# Mutational analysis of a nanobody designed against a ribbon-helix-helix protein

The target was a ribbon-helix-helix domain-containing protein from Alphaproteobacteria.

Target sequence: MSDGGDARIRKRSVTIGGHRTSVSLEAAFWDELLAIAARRGVSLNALVADIDRERLQGRDLRDATNLSSALRLHVLEALKAPLSR

Starting nanobody, numbered sequentially along the chain: QVKLEESGGGLVQAGGSLRLSCAASERIFSNSAMAWFRQAPGAEREFVAVISWSGSSTYYADSVKGRFTISRDNAKVTVYLQMNNLKREDTAVYFCAVFPLRGDYSPGGSNVYWGQGTQVTVSS

Predicted starting complex, target first:
Amino acid sequence: MSDGGDARIRKRSVTIGGHRTSVSLEAAFWDELLAIAARRGVSLNALVADIDRERLQGRDLRDATNLSSALRLHVLEALKAPLSR
Amino acid sequence: QVKLEESGGGLVQAGGSLRLSCAASERIFSNSAMAWFRQAPGAEREFVAVISWSGSSTYYADSVKGRFTISRDNAKVTVYLQMNNLKREDTAVYFCAVFPLRGDYSPGGSNVYWGQGTQVTVSS
Repeated sequence: MSDGGDARIRKRSVTIGGHRTSVSLEAAFWDELLAIAARRGVSLNALVADIDRERLQGRDLRDATNLSSALRLHVLEALKAPLSR
Repeated sequence: QVKLEESGGGLVQAGGSLRLSCAASERIFSNSAMAWFRQAPGAEREFVAVISWSGSSTYYADSVKGRFTISRDNAKVTVYLQMNNLKREDTAVYFCAVFPLRGDYSPGGSNVYWGQGTQVTVSS
């Protein structure tokens, strides 16, 4: 029953600020983002929009980080520091 | 097409235990995070626990850590919530929720599917 896509990049269309955008991440990162979204009680779209807003308005210390990278870093931070949230 | 059936709720004395189950009717749950939420009378619905689709990650609300355990059986497309050392504050309607990767199955617009809820009442 393997689809051969477990570690592969999966593209997901999301709506941010009324605009559709395409985000590509490895399946394992989507796995964690969905769990994070559930923890916050928000949809995947809403979580992605929140993370996008944070990187653009507060300007992450990692300047020029694109959305996919910001999402990966968010997952990494959530896994490394569960007590902070 | 998407159908969530919660079971296992009921009346229990403080300090007691209950196990909730949520059986799914569709295979979309193999690529979905599975969660439990609860809503007490007069309160907003709040997060309780989530397990990632792979089962590799779980998260709990601070109020239930150490007392509740979420697990899933992907072959049976079922998520469980083991609730131990129950307190009066745990009284609520408990909802199973599915957070799918694909949005095709969320006609309500937010890409989240909700169960009907099962009542848990903890008496003194």

All structures and binding outcomes described here were computed, and no affinity measurement supports them.

## 1. Position 106

Mutating serine 106 to aspartate in CDR3 improved predicted binding. Neither side chain touched the target consistently, so the contacts did not explain the gain. This mutant became the working design.

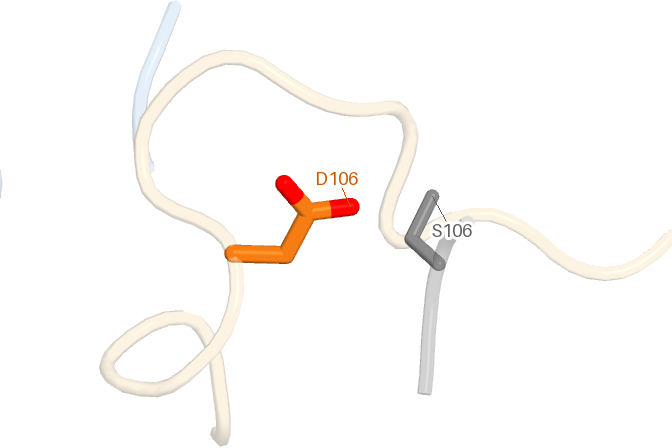
Serine 106 to aspartate (old side chain gray, new orange), with no target residues (blue elsewhere) near enough to draw. Each close-up shows one of several predicted models, with close polar atoms joined by dashes; only those that persist from model to model count as bonds in the text.

## 2. Positions 59 and 104

With tyrosine 59 to arginine (CDR2) and aspartate 104 to tyrosine (CDR3), the modelled interface deteriorated sharply. Tyr59 had hydrogen-bonded to target Glu32 and rested against Ala35 and Arg39, whereas Asp104 had only grazed target Ser13 and Arg20. The mutant could not be placed reliably. Repulsion from target Arg39 may have contributed, but the mutations were not separated.

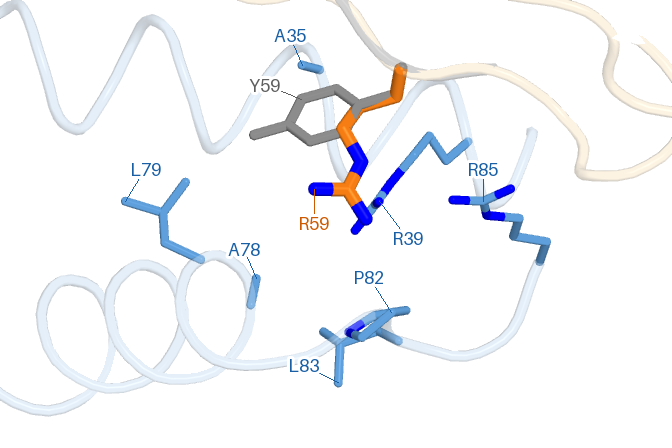
Tyrosine 59 to arginine, overlaid on the earlier pose near target Ala35, Arg39 and Leu79.

## 3. Positions 52 and 56

Serine 52 to asparagine and serine 56 to arginine, both in CDR2, together greatly reduced predicted binding. Ser52 had hydrogen-bonded to target Asp31, which Ser56 had brushed. No dependable binding mode remained, possibly because the larger side chains crowded this spot.

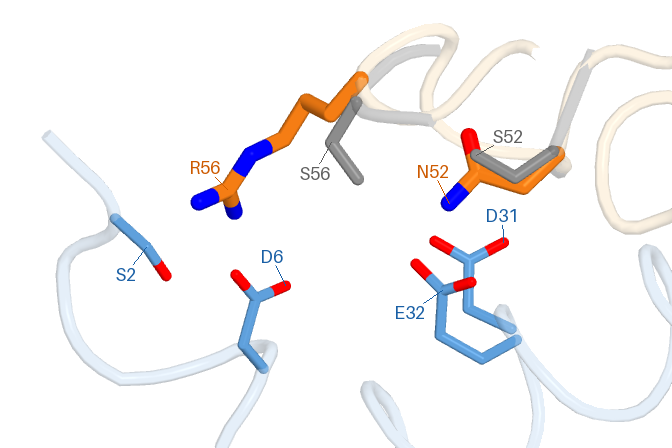
Serine 52 to asparagine and serine 56 to arginine, overlaid on the earlier pose near target Asp6, Asp31 and Glu32.

## 4. Position 99

The phenylalanine 99 to leucine mutant, altered in CDR3, was predicted to bind far more weakly. The ring had lain against helical target residues Ala37 and Ala38, and without it the pose became uncertain. Leucine probably covered these small residues too poorly.

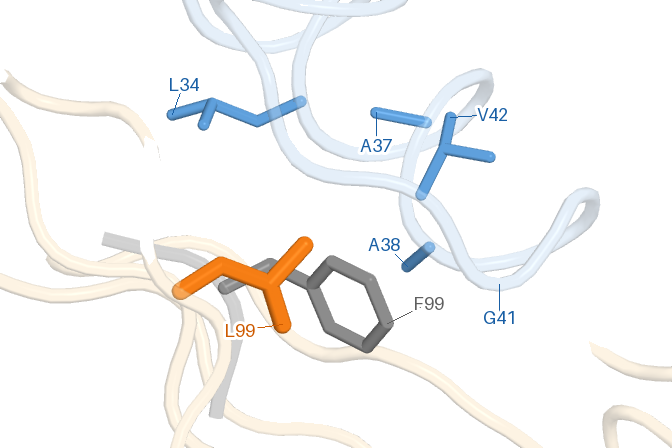
Phenylalanine 99 to leucine beside target Leu34, Ala37 and Ala38.

## 5. Position 100

Changing proline 100 to methionine in CDR3 strongly reduced predicted binding. Pro100 had lightly touched target Leu34 and Leu44. Methionine grazed only Leu34, and the pose shifted, suggesting that proline mattered mainly by constraining the loop.

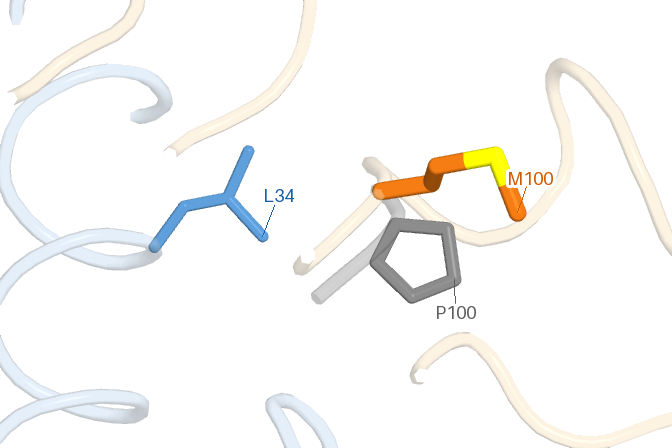
Proline 100 to methionine beside target Leu34.

## 6. Position 59

After mutation of tyrosine 59 to glutamate, the modelled interface deteriorated severely. Tyrosine's contacts with target Glu32, Ala35 and Arg39 gave way to an unreliable pose. Although glutamate could in principle pair with target Arg39, it lacked the ring and may have been repelled by Glu32.

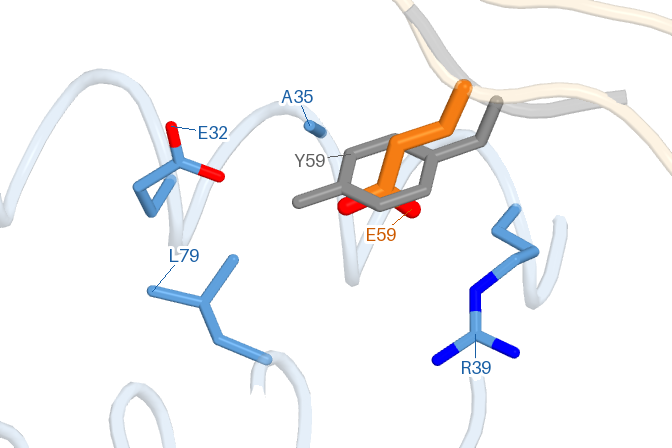
Tyrosine 59 to glutamate with target Glu32, Ala35 and Arg39.

## 7. Positions 52 and 100

A mutant combining serine 52 to glycine with proline 100 to arginine was predicted to bind much more weakly. Gly52 lost the hydrogen bond to target Asp31, Arg100 retained only a glancing contact with target Leu34, and binder Phe99 came away from target Ala37. Either the missing hydroxyl or a looser CDR3 could have been responsible.

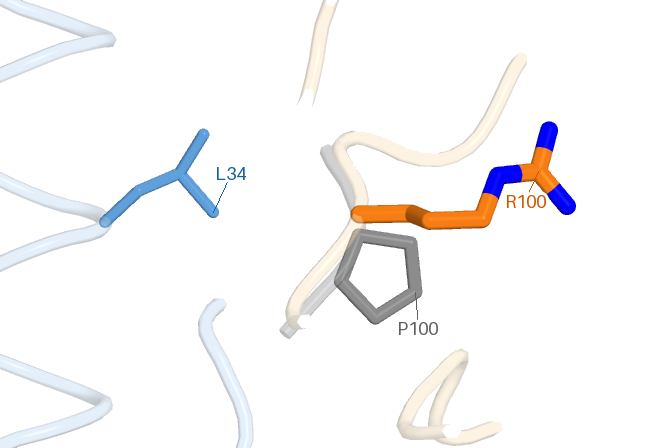
Proline 100 to arginine beside target Leu34.

## 8. Position 100

For proline 100 to tryptophan, predicted binding was greatly reduced. Where proline had skimmed target Leu34 and Leu44, tryptophan yielded no trustworthy complex. Like methionine, it pointed to a need for a compact or rigid residue.

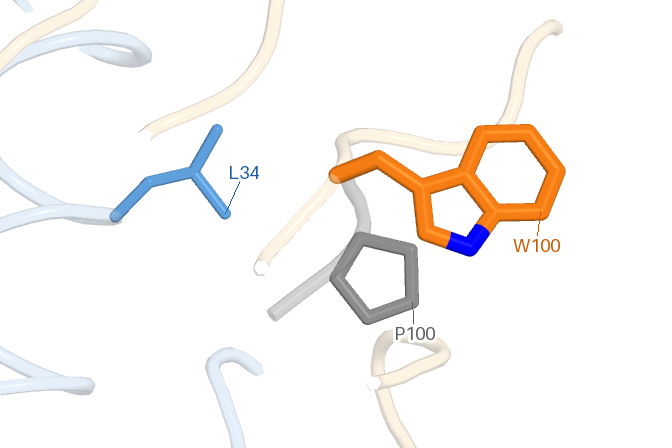
Proline 100 to tryptophan beside target Leu34.

## 9. Position 112

With valine 112 to isoleucine in CDR3, the modelled interface improved. Valine had packed against target Ser43, and isoleucine also reached neighboring Val42. The extra carbon presumably extended nonpolar contact with this target loop while preserving the branched shape. Ile112 joined Asp106 in the working design.

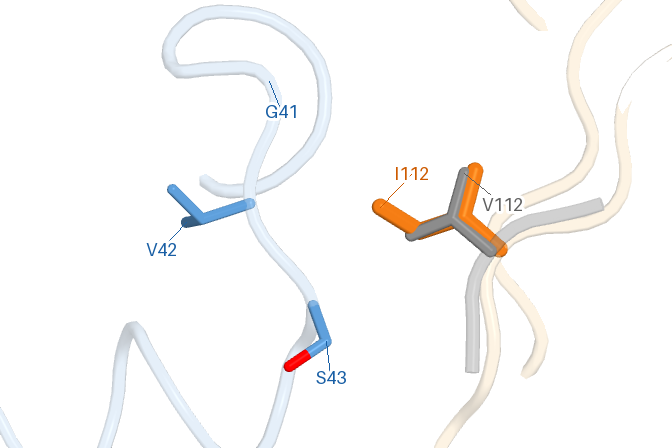
Valine 112 to isoleucine with target Gly41, Val42 and Ser43.

## 10. Position 33

Alanine 33 to serine in CDR1 reduced predicted binding substantially. Both residues sat against target Leu34, so the contacts offered no direct explanation. Burying a hydroxyl against leucine may have been costly.

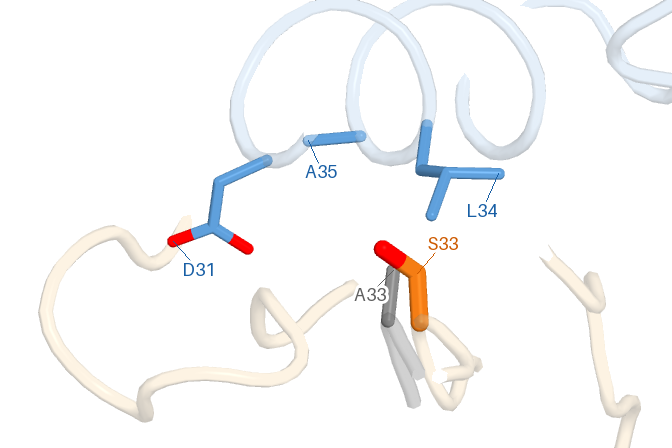
Alanine 33 to serine near target Asp31, Leu34 and Ala35.

## 11. Position 31

Mutating asparagine 31 to glutamate in CDR1 left predicted binding essentially unchanged. Marginal contacts with target Arg10 and Leu34 were replaced by a salt bridge to Arg10, and binder Ser52 recovered a hydrogen bond to target Asp31 that had lapsed in the working design. The cost of desolvating the charges may have offset these gains. Asn31 was retained.

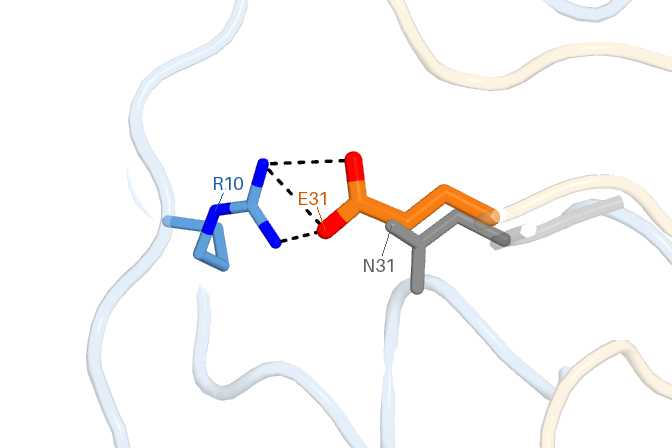
Asparagine 31 to glutamate beside target Arg10.

## 12. Position 99

The phenylalanine 99 to arginine mutant was predicted to bind far more weakly. With the ring removed from target Ala37 and Ala38, the nanobody found no well-defined position. A flexible, charged side chain apparently suited this nonpolar patch poorly.

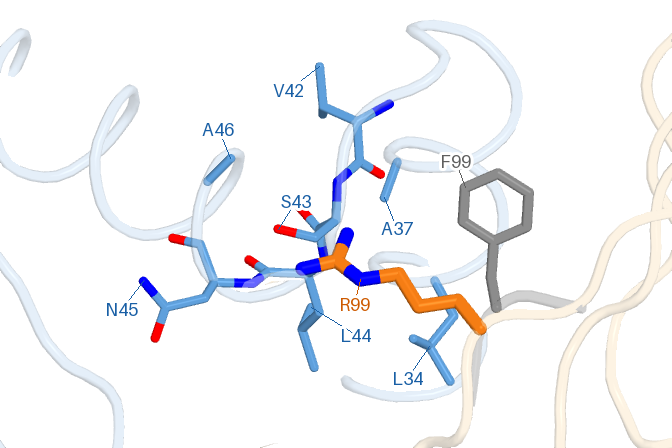
Phenylalanine 99 to arginine, overlaid on the earlier pose near target Leu34, Ala37 and Val42.

## 13. Position 103

Glycine 103 to serine in CDR3 made little difference to predicted binding. Serine leaned on target Arg12, which glycine had scarcely reached, but this contact seemed to add little. The mutation was not kept.

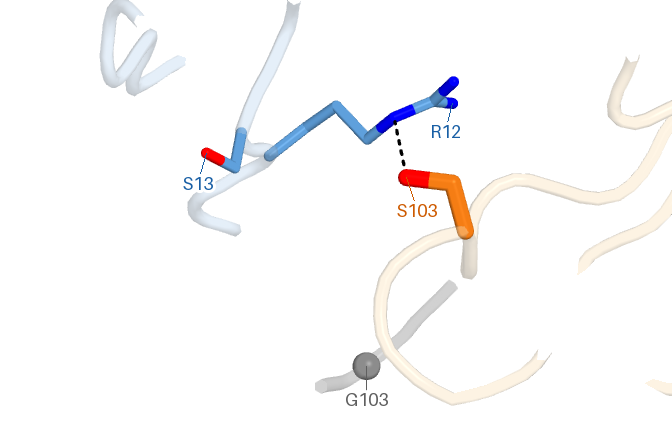
Glycine 103 to serine near target Arg12 and Ser13, with the old binder overlaid on the new pose.

## 14. Positions 102 and 107

When arginine 102 to serine was paired with proline 107 to glycine in CDR3, the modelled interface deteriorated. Position 102 lost its faint contact with target Arg12, while position 107, previously clear of the target, brushed its Thr15 and Arg20. Binder Ser52 hydrogen-bonded to target Asp31. Added loop flexibility may have outweighed these gains, although neither mutation was tested alone.

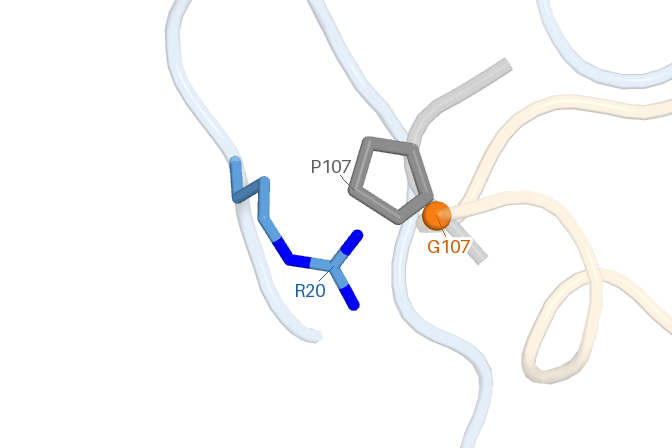
Proline 107 to glycine near target Arg20.

## 15. Position 31

Asparagine 31 to tryptophan reduced predicted binding. Instead of grazing target Arg10 and Leu34, the new side chain packed against Gly4 and Arg10. Binder Ser52 and Trp53 gained hydrogen bonds to target Asp31, but Trp53 left target Trp30 and Leu34. The bulky ring may have disturbed neighboring packing.

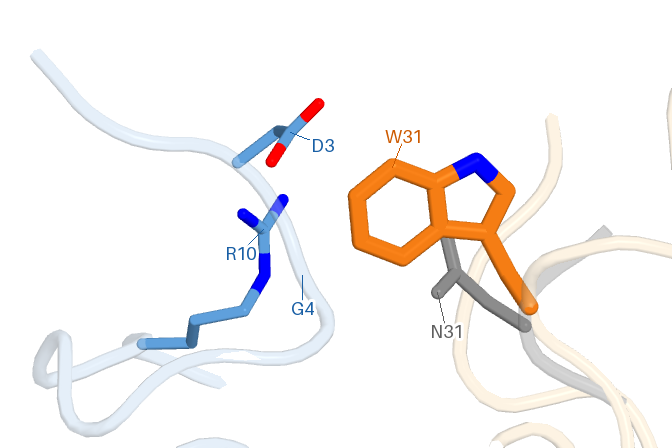
Asparagine 31 to tryptophan with target Asp3, Gly4 and Arg10.

## 16. Position 101

With leucine 101 to aspartate in CDR3, the modelled interface deteriorated greatly. Leucine had nestled against target Arg12, Trp30 and Leu34; aspartate kept only Arg12, forming a salt bridge. Binder Phe47, Val50 and Trp53 also lost packing against the target helix, although Ser52 regained its hydrogen bond. The charge pair apparently could not replace hydrophobic burial.

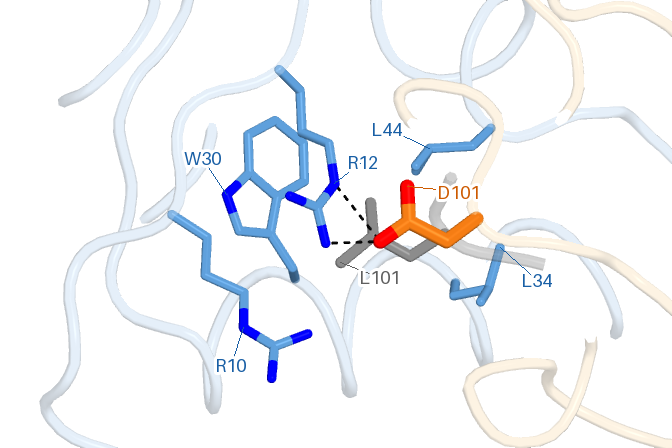
Leucine 101 to aspartate among target Arg12, Trp30 and Leu34.

## 17. Positions 52 and 99

The mutant carrying serine 52 to threonine and phenylalanine 99 to tryptophan was predicted to bind more tightly. Thr52 packed against target Asp31, which serine had only skimmed in the working design. Trp99 kept target Ala37 and Ala38, added Leu34 and Gly41, and hydrogen-bonded to the Val42 backbone, something phenylalanine's ring could not do.

Elsewhere, binder Asp106 gained a salt bridge and a backbone hydrogen bond with target Arg12, and binder Gly108 paired backbones with target Thr15. Binder Trp53 lost its packing against target Trp30, Asp31 and Leu34. The broader indole offered a plausible explanation for the gain, but neither mutation was isolated. Both were kept.

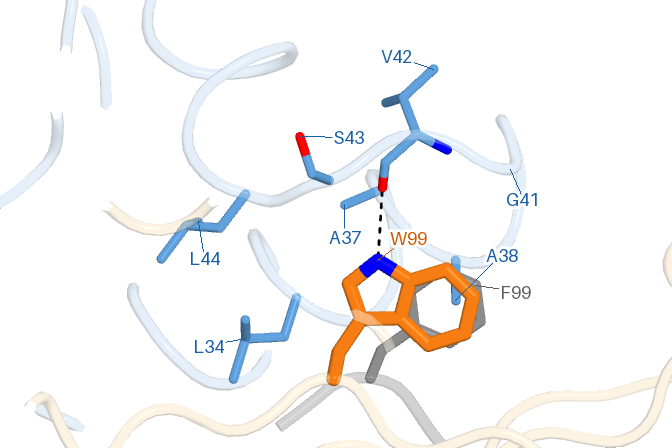
Phenylalanine 99 to tryptophan with target Leu34, Ala37, Ala38, Gly41 and Val42.

## Final design and target preferences

The best design carried Thr52, Trp99, Asp106 and Ile112. Its predicted binding was much improved over the start, and its interface was modelled with moderate confidence.

Final sequence: QVKLEESGGGLVQAGGSLRLSCAASERIFSNSAMAWFRQAPGAEREFVAVITWSGSSTYYADSVKGRFTISRDNAKVTVYLQMNNLKREDTAVYFCAVWPLRGDYDPGGSNIYWGQGTQVTVSS

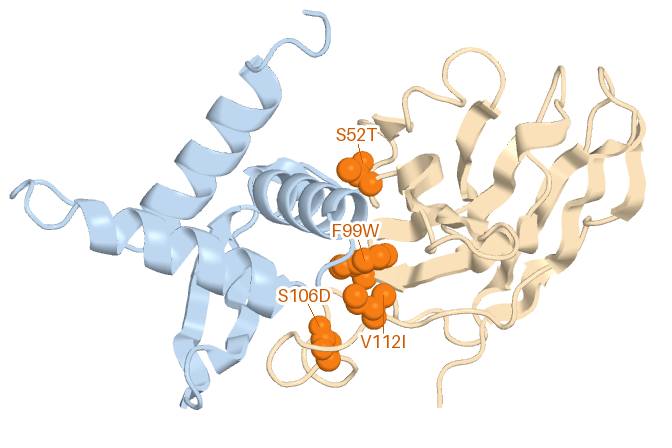
The final complex, with the target pale blue, the binder pale orange and the mutated side chains as orange spheres.

The predictions favored nonpolar coverage of the target helix around Leu34, Ala37 and Ala38. On the binder, this meant alanine at 33, a large aromatic at 99 and leucine at 101, supported by Phe47 and Val50, with proline at 100 probably shaping the loop. Isoleucine at 112 suited the adjacent target loop.

Around this core, hydroxyl-bearing binder residues Thr52, Ser54, Ser57 and Tyr59 met target Asp31 and Glu32, while Asp106 and the CDR3 backbone engaged the target strand at Arg12 and Thr15. The predictions disfavored charge at binder positions 59, 99 and 101, a hydroxyl at 33, leucine at 99, and bulk at 31 or 100. A new salt bridge did not by itself ensure tighter predicted binding, least of all when it displaced hydrophobic packing.